An exposed β-strand with a hydrophobic surface beside it poses two chemical problems at once: backbone groups that need hydrogen-bond partners, and nonpolar side chains that need shelter from water. The target here, a HAD domain-containing protein, presents such a site to a 93-residue minibinder.

Target sequence: MRKVSLYLDVDGVLCPFGAAGVTDWGTRWRMSNAGLLEVAYAGELVESLNTLSRTPGLRCVWLTSWEEMAPEYLCPAIGLAGREWPVLASSGPAGGEGWWKLRALQRDLEETAPDRAVWIDDQL

Starting binder: QLDSLFRNYLLVFDFANGKIRRARLYSGNKPNSSFISTLRKPVFSDDDDDDDDDDLERTVTRTPDGKTITVYRSDKFELKLDENGRIIELRAL

The two are predicted to dock like this:
């Protein structure tokens, strides 16, 4: 079975920023409180991700500045089945250069050696 | 709304023998139906067909110290790999 790792950001991907993002995401927005943060999300997107996350051979991973808040607060707030997904930390070994997400991604790829990696981030 | 058109990037790496065999960029502009379509193709496709990715230019260059660097480039990003296929740099253009 081919192993696929999916690396998922929150901000600008699952939860939009600004009025332009809200307009582009249609009229079926929902609001919820994820801990102390109010978030907007699309229910259809969450349902589709829940279905996708059940794909055999797919490993979903949090790669987000939310870190542990994504499984702990975001997932229950929006109904996303990502509470057990691994979280890649923003802190890393001394001497790390460049973008912390890229360093964390590369370390995880070396450790898990997937056949395919899919990275979703609005900063790319 | 040009900035919103280039959010929700999806970058796909295919590996063989511990090296990146191919890197593909898929651009999405919304987290609704377009985002879902963007997710399903790269995750489910086993095809070696690369007609669906954005045009990535691949070049090979040498550093002054003689090492080889592979560069994948589009109008959205630049990705540099070392001789072992490790990611050296990824930046938005």
């Amino acid at each position: 079975m081919r192993k696929v790792s999916l690396y998922l950001d929150v901000d600008g991907v699952l939860c939009p920023f600004g009025a332009a993002g809200v307009t582009d995401w249609g009229t079926r927005w929902r609001m919820s409180n994820a801990g102390l943060l109010e978030v907007a999300y699309a229910g259809e997107l969450v349902e589709s991700l829940n279905t996708l996350s059940r794909t055999p051979g797919l490993r979903c991973v949090w790669l987000t500045s939310w870190e542990e808040m994504a499984p702990e607060y975001l997932c229950p707030a929006i109904g996303l089945a990502g509470r057990e997904w691994p979280v890649l930390a923003s802190s890393g070994p001394a001497g790390g250069e460049g973008w912390w997400k890229l360093r964390a991604l590369q370390r995880d790829l070396e450790e898990t050696a997937p056949d395919r990696a899919v990275w979703i981030d609005d900063q790319l | 709304q040009l900035d919103s058109l280039f959010r929700n990037y999806l970058l796909v790496f295919d590996f063989a023998n511990g090296k990146i065999r191919r890197a593909r960029l898929y651009s999405g502009n919304k987290p609704n139906s377009s985002f879902i379509s963007t997710l399903r193709k790269p995750v489910f496709s086993d095809d070696d067909d690369d007609d669906d990715d954005d045009d990535l230019e691949r070049t090979v260059t040498r550093t002054p110290d003689g090492k080889t660097i592979t560069v994948y480039r589009s109008d959205k990003f630049e990705l540099k790999l070392d001789e072992n296929g490790r990611i050296i740099e990824l930046r938005a253009l």

All structures and outcomes below are computed predictions, not measurements.

In the starting design, binder residues Tyr9 to Phe15 pair with target residues Asp115 to Asp121. A binder helix lays Phe35, Ile36 and Leu39 on a patch that includes target Leu45, Leu52 and Ile120, while binder Arg86, Ile87 and Leu90 meet the target helix bearing Leu102 and Gln106. Each variant is compared with the parent sequence, meaning the best design so far.

The first variant combines Leu10Ile, Phe35Trp and Phe44Asn. Binder Leu10 touches target Ile120, Phe35 touches Val13, Leu45 and Ile120, and Phe44 touches Leu52 and Thr55. Modeling suggests that affinity stays about the same, so the parent sequence stands. Ile10 keeps its partner and Trp35 also reaches target Leu8 and Leu49, but Asn44 makes no lasting contact and two hydrogen bonds to target Arg116 disappear. Gains and losses may cancel.

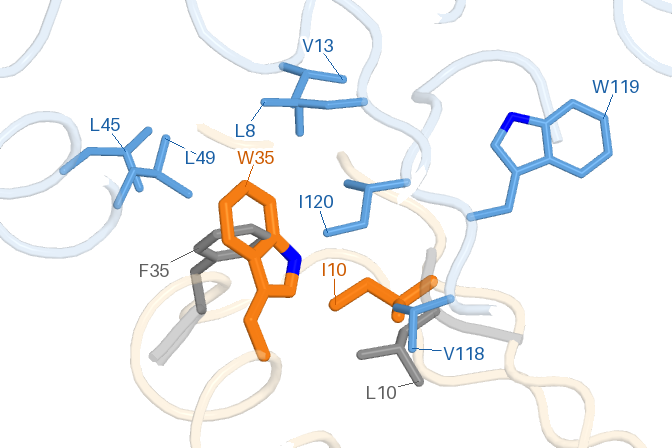
Phe35Trp and Leu10Ile near target Leu8, Leu49 and Ile120, with old side chains gray, new ones orange and target residues blue. The close-ups each come from a single predicted structure, whose polar contacts are dashed; the text follows the consensus of the predictions, so the two can differ.

Ile87Val shortens a binder loop residue that rests against target Leu102 and hydrogen-bonds through its backbone to Gln106. The predicted bond with the target is weaker than in the parent sequence. The variant cannot be placed reliably, so its contacts are unknown, but valine may be too short to cover Leu102.

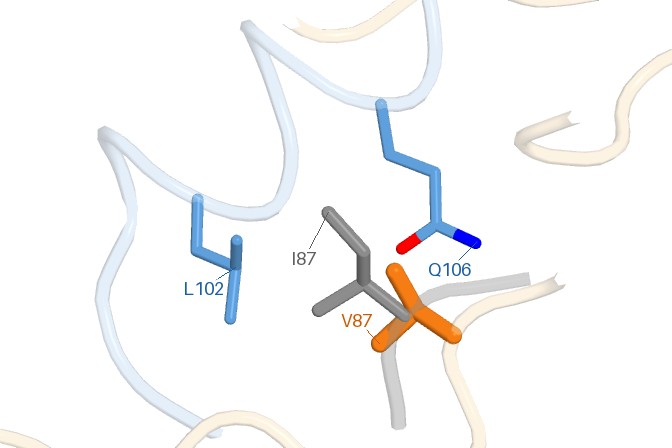
Ile87Val, overlaid on the parent pose, with target Leu102 and Gln106.

Leu10Ser changes the binder strand residue lying against target Ile120. Modeled engagement of the target wanes, and the binding geometry becomes uncertain. A small polar side chain probably cannot shield Ile120 as leucine or isoleucine can.

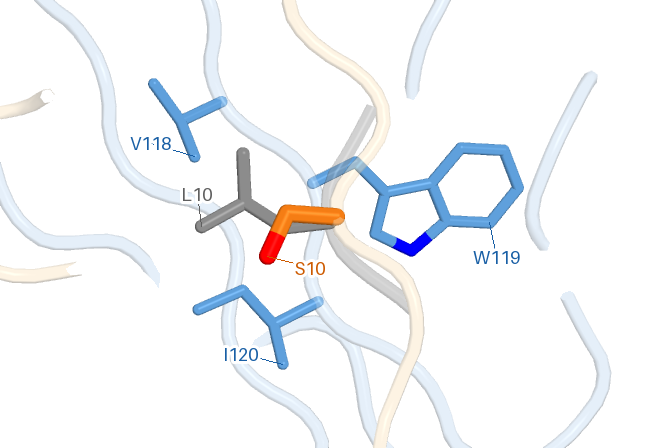
Leu10Ser with target Val118, Trp119 and Ile120.

Glu89Tyr replaces a binder strand residue that only grazes target Leu102. The prediction shows no real difference, and the edit is dropped. Tyrosine also just brushes Leu102, and binder Ala92 now meets target Leu124. Position 89 seems too peripheral for a ring to bury much surface.

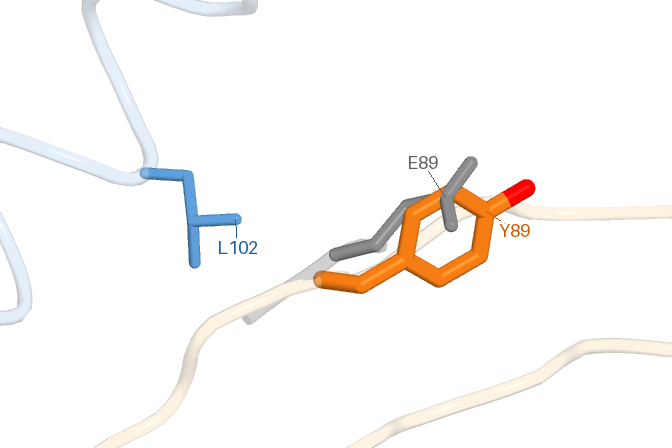
Glu89Tyr beside target Leu102.

Ile87Gln puts an amide at the loop position facing target Leu102 and Gln106. The computed verdict is strongly destabilizing for binding, and no dependable pose emerges. Together with the valine result, this suggests that the position needs both reach and nonpolar character.

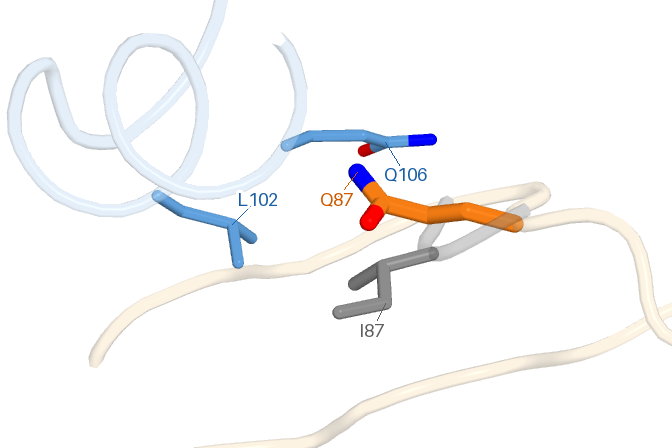
Ile87Gln, overlaid on the parent pose, with target Leu102 and Gln106.

Leu39Ser alters the binder helix where it touches both Leu52 and Ile120 of the target. This variant is expected to bind more loosely than the parent sequence. Its placement is uncertain, but serine would plausibly leave a gap between those two nonpolar residues.

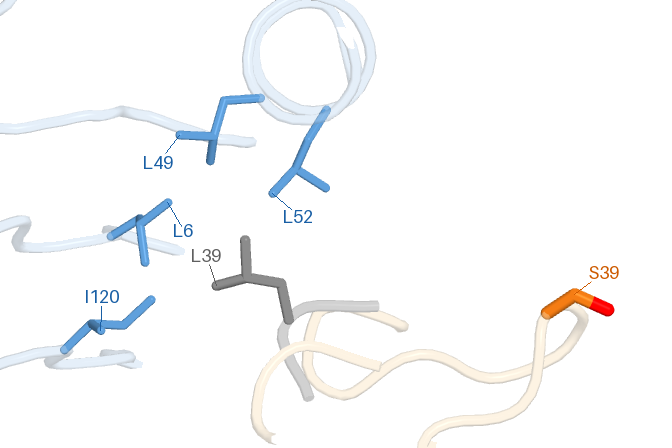
Leu39Ser, overlaid on the parent pose, among target Leu6, Leu49, Leu52 and Ile120.

Asn8Asp, Leu11Phe and Asp14Glu come together. Binder Asn8 skims target Gly12, Val13, Asp121 and Asp122, Leu11 pairs with and leans on Trp119, and Asp14 forms a salt bridge with Arg116. Modeling suggests that the binder loses affinity, without settling on a structure. A new carboxylate near two target aspartates, a crowded ring or a displaced salt bridge could each be responsible.

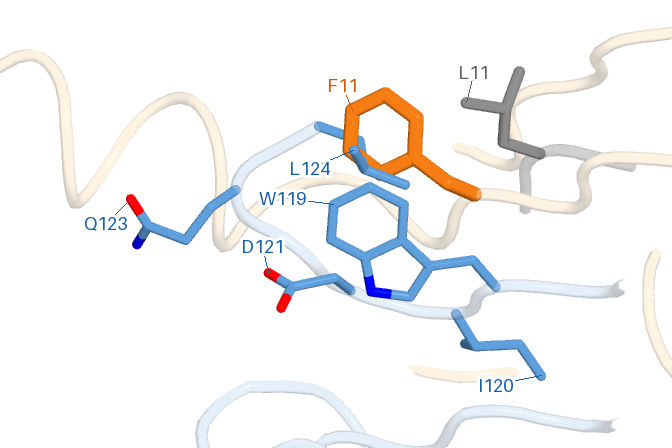
Leu11Phe, overlaid on the parent pose, with target Trp119, Asp121 and Leu124.

Arg24Tyr removes a positive charge from the binder's second strand, close to the likewise positive target Arg116. Predicted engagement weakens, and there is no trustworthy pose to inspect. Relieving repulsion would ordinarily help, so the known contacts do not explain this result.

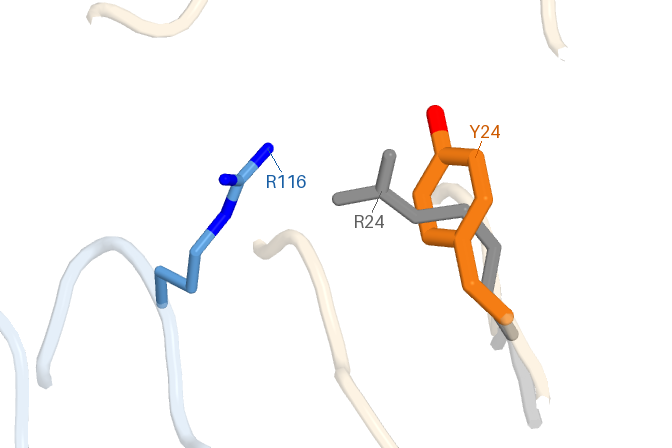
Arg24Tyr beside target Arg116.

Arg86Asn replaces a binder loop residue that lies against target Gln106 and forms a salt bridge with Glu110. The computed call is no appreciable difference, so the starting design remains the parent sequence. Both contacts vanish and the binder shifts, its Leu2 and Phe6 gaining contacts while its Phe35 and Ile36 lose some. The salt bridge may be dispensable, or the shift may compensate.

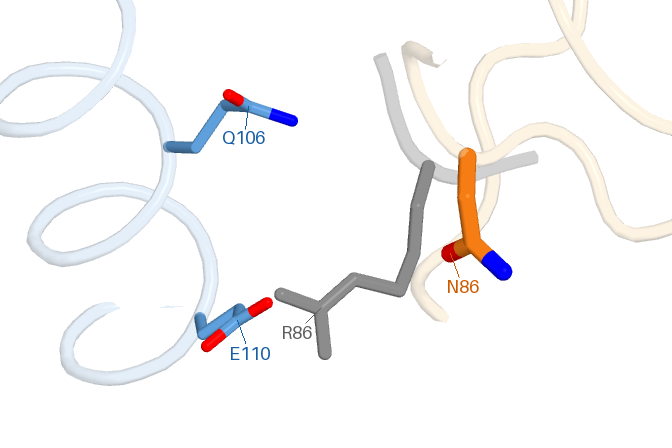
Arg86Asn with target Gln106 and Glu110.

Asn32Leu changes a binder helix residue in glancing contact with target Trp25. The edit is predicted to stabilize binding, and this variant becomes the parent sequence. Leu32 settles against target Trp25 and Leu45, and binder Pro42 picks up target Val118. Leucine probably extends the helix's nonpolar face over a surface that an amide covers poorly.

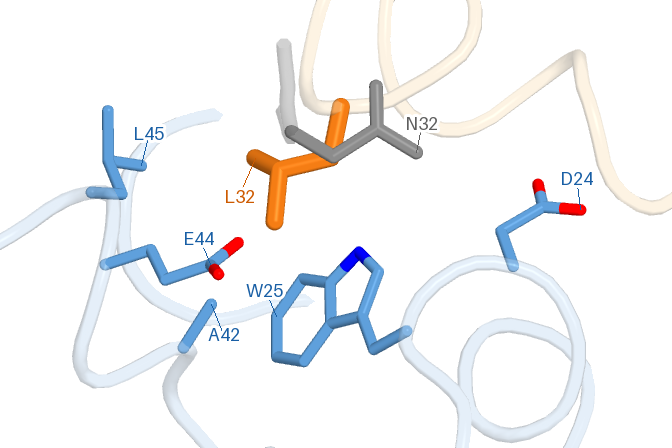
Asn32Leu with target Trp25, Glu44 and Leu45.

The next variant adds Ser4Asp, Ile36Leu and Pro42Ala. Binder Ser4, in a loop, has no stable partner. In the helix, Ile36 now touches target Glu44, Leu45 and Ser48, while Pro42 touches Val118 and makes a backbone hydrogen bond to Arg116. Binding is expected to be tighter, and all three edits are carried forward. Asp4 stays free and Ala42 keeps proline's contacts. Binder Leu36 and Phe35 lose target Leu45, while Leu32 gains Glu44. The helix may seat more comfortably, but no single edit can take the credit.

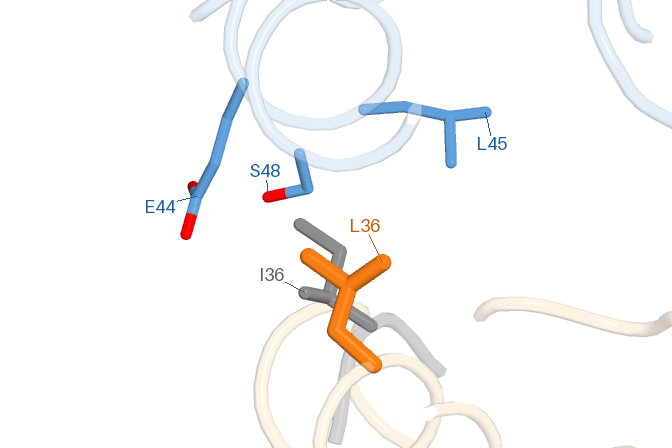
Ile36Leu with target Glu44, Leu45 and Ser48.

Asp3Glu lengthens a binder loop residue that has no persistent contact with the target. Modeling suggests that the binder retains its affinity, and the parent sequence is kept. Glu3 finds no partner either, as might be expected of a conservative edit off the interface.

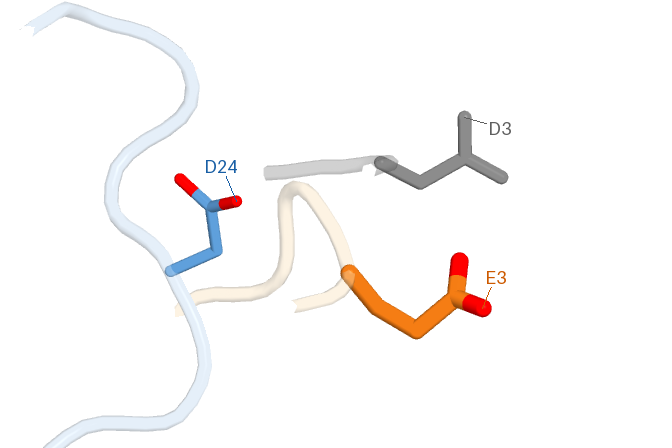
Asp3Glu with target Asp24.

Phe13Trp, Asp14His and Arg40Leu are made together. Binder Phe13 pairs with and covers target Ala117, Asp14 bridges to Arg116, and Arg40, in the helix, brushes Ser48. The modeled bond is far weaker than in the parent sequence. Trp13 adds contacts with target Leu105 and Trp119, and Leu40 reaches Leu52, but His14 merely rests on Arg116. The salt bridge from binder Asp46 to target Arg2 also goes, as does the hydrogen bond from Ile87 to Gln106. Lost polar pairings may outweigh the extra packing, though the edits cannot be separated.

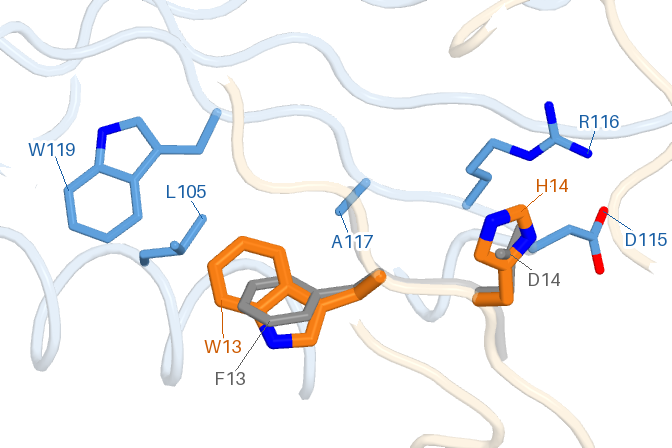
Phe13Trp and Asp14His with target Leu105, Arg116, Ala117 and Trp119.

Leu11Ala trims the binder strand residue that meets target Trp119 through both backbone and side chain. Predicted engagement persists essentially unchanged, and the edit is not kept. Ala11 gives up the side-chain contact but holds the backbone hydrogen bond, which may be what matters most here.

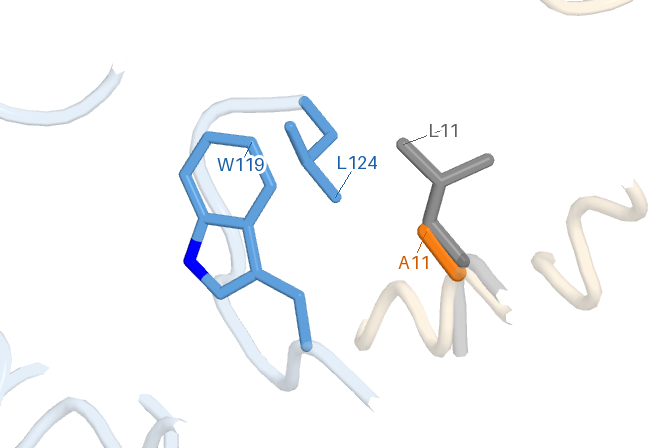
Leu11Ala with target Trp119 and Leu124.

Phe77Ile changes a residue in the binder's fifth strand with no regular target contact. The prediction is far better, and the edit joins the parent sequence. Ile77 makes no such contact either, so the interface does not explain the gain. One possibility is that a β-branched residue suits this strand and steadies the binder's own fold.

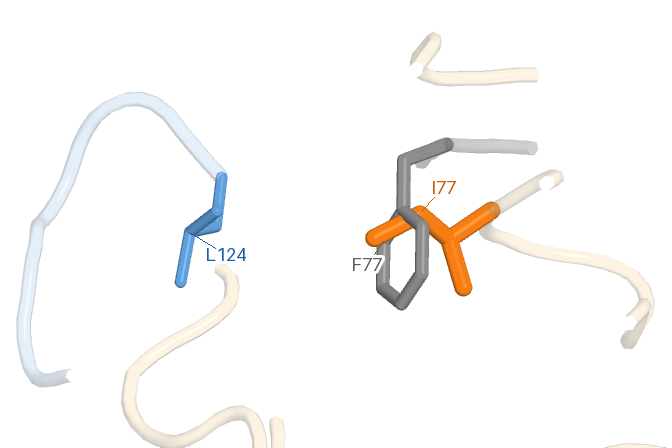
Phe77Ile with target Leu124.

Another variant combines Leu2Lys, Phe13Leu and Ile87Leu. Binder Leu2, in a loop, has no fixed partner, Phe13 covers target Ala117, and Ile87 touches Leu102 and Gln106. The computed verdict is destabilizing for binding. Lys2 stays free, Leu87 keeps isoleucine's contacts, and binder Asn8 gains some. Leu13 holds its backbone pairing but no longer covers Ala117, while binder Leu11 and Phe15 lose target Leu124 and Pro114, respectively. Looser packing along the strand is a plausible cause, although no edit is isolated.

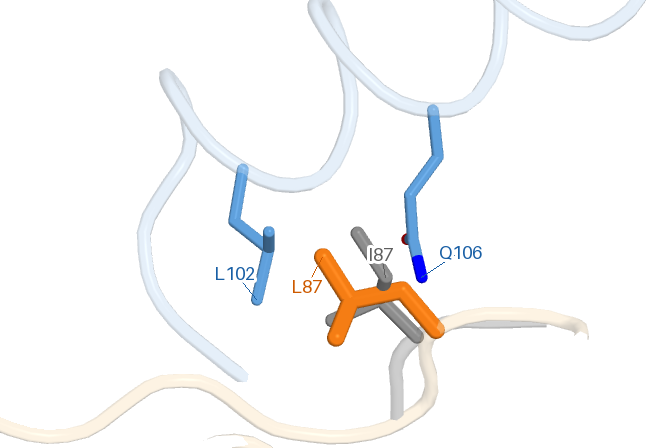
Ile87Leu with target Leu102 and Gln106.

The best design overall carries Ser4Asp, Asn32Leu, Ile36Leu, Pro42Ala and Phe77Ile. It is predicted to bind far better than the starting design, and its interface is modeled with confidence.

Final binder: QLDDLFRNYLLVFDFANGKIRRARLYSGNKPLSSFLSTLRKAVFSDDDDDDDDDDLERTVTRTPDGKTITVYRSDKIELKLDENGRIIELRAL

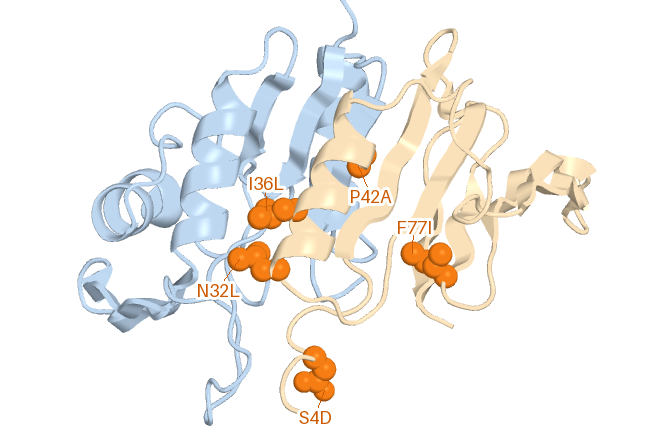
The whole final complex, with the target pale blue, the binder pale orange and side chains that differ from the start as orange spheres.

Against this target, the predictions favor a binder strand, positions 9 to 15, paired with the target's exposed backbone. It carries a branched nonpolar residue at 10 for target Ile120, while 11 accepts leucine or alanine. The best design also keeps Phe13 over target Ala117 and Asp14 opposite Arg116, though the evidence for both comes only from combined edits.

The predictions also favor a nonpolar helix face, with leucine at 32 for target Trp25 and Leu45 and at 39 for Leu52 and Ile120. Binder Leu36 and Ala42 are supported only as a group with Asp4. Isoleucine is favored at 87, against target Leu102, and at 77, where it seems to act indirectly. The edits to avoid are serine at 10 or 39, a shorter or polar side chain at 87, and tyrosine at 24. Extra bulk is not reliably rewarded, particularly when salt bridges and hydrogen bonds are lost along with it.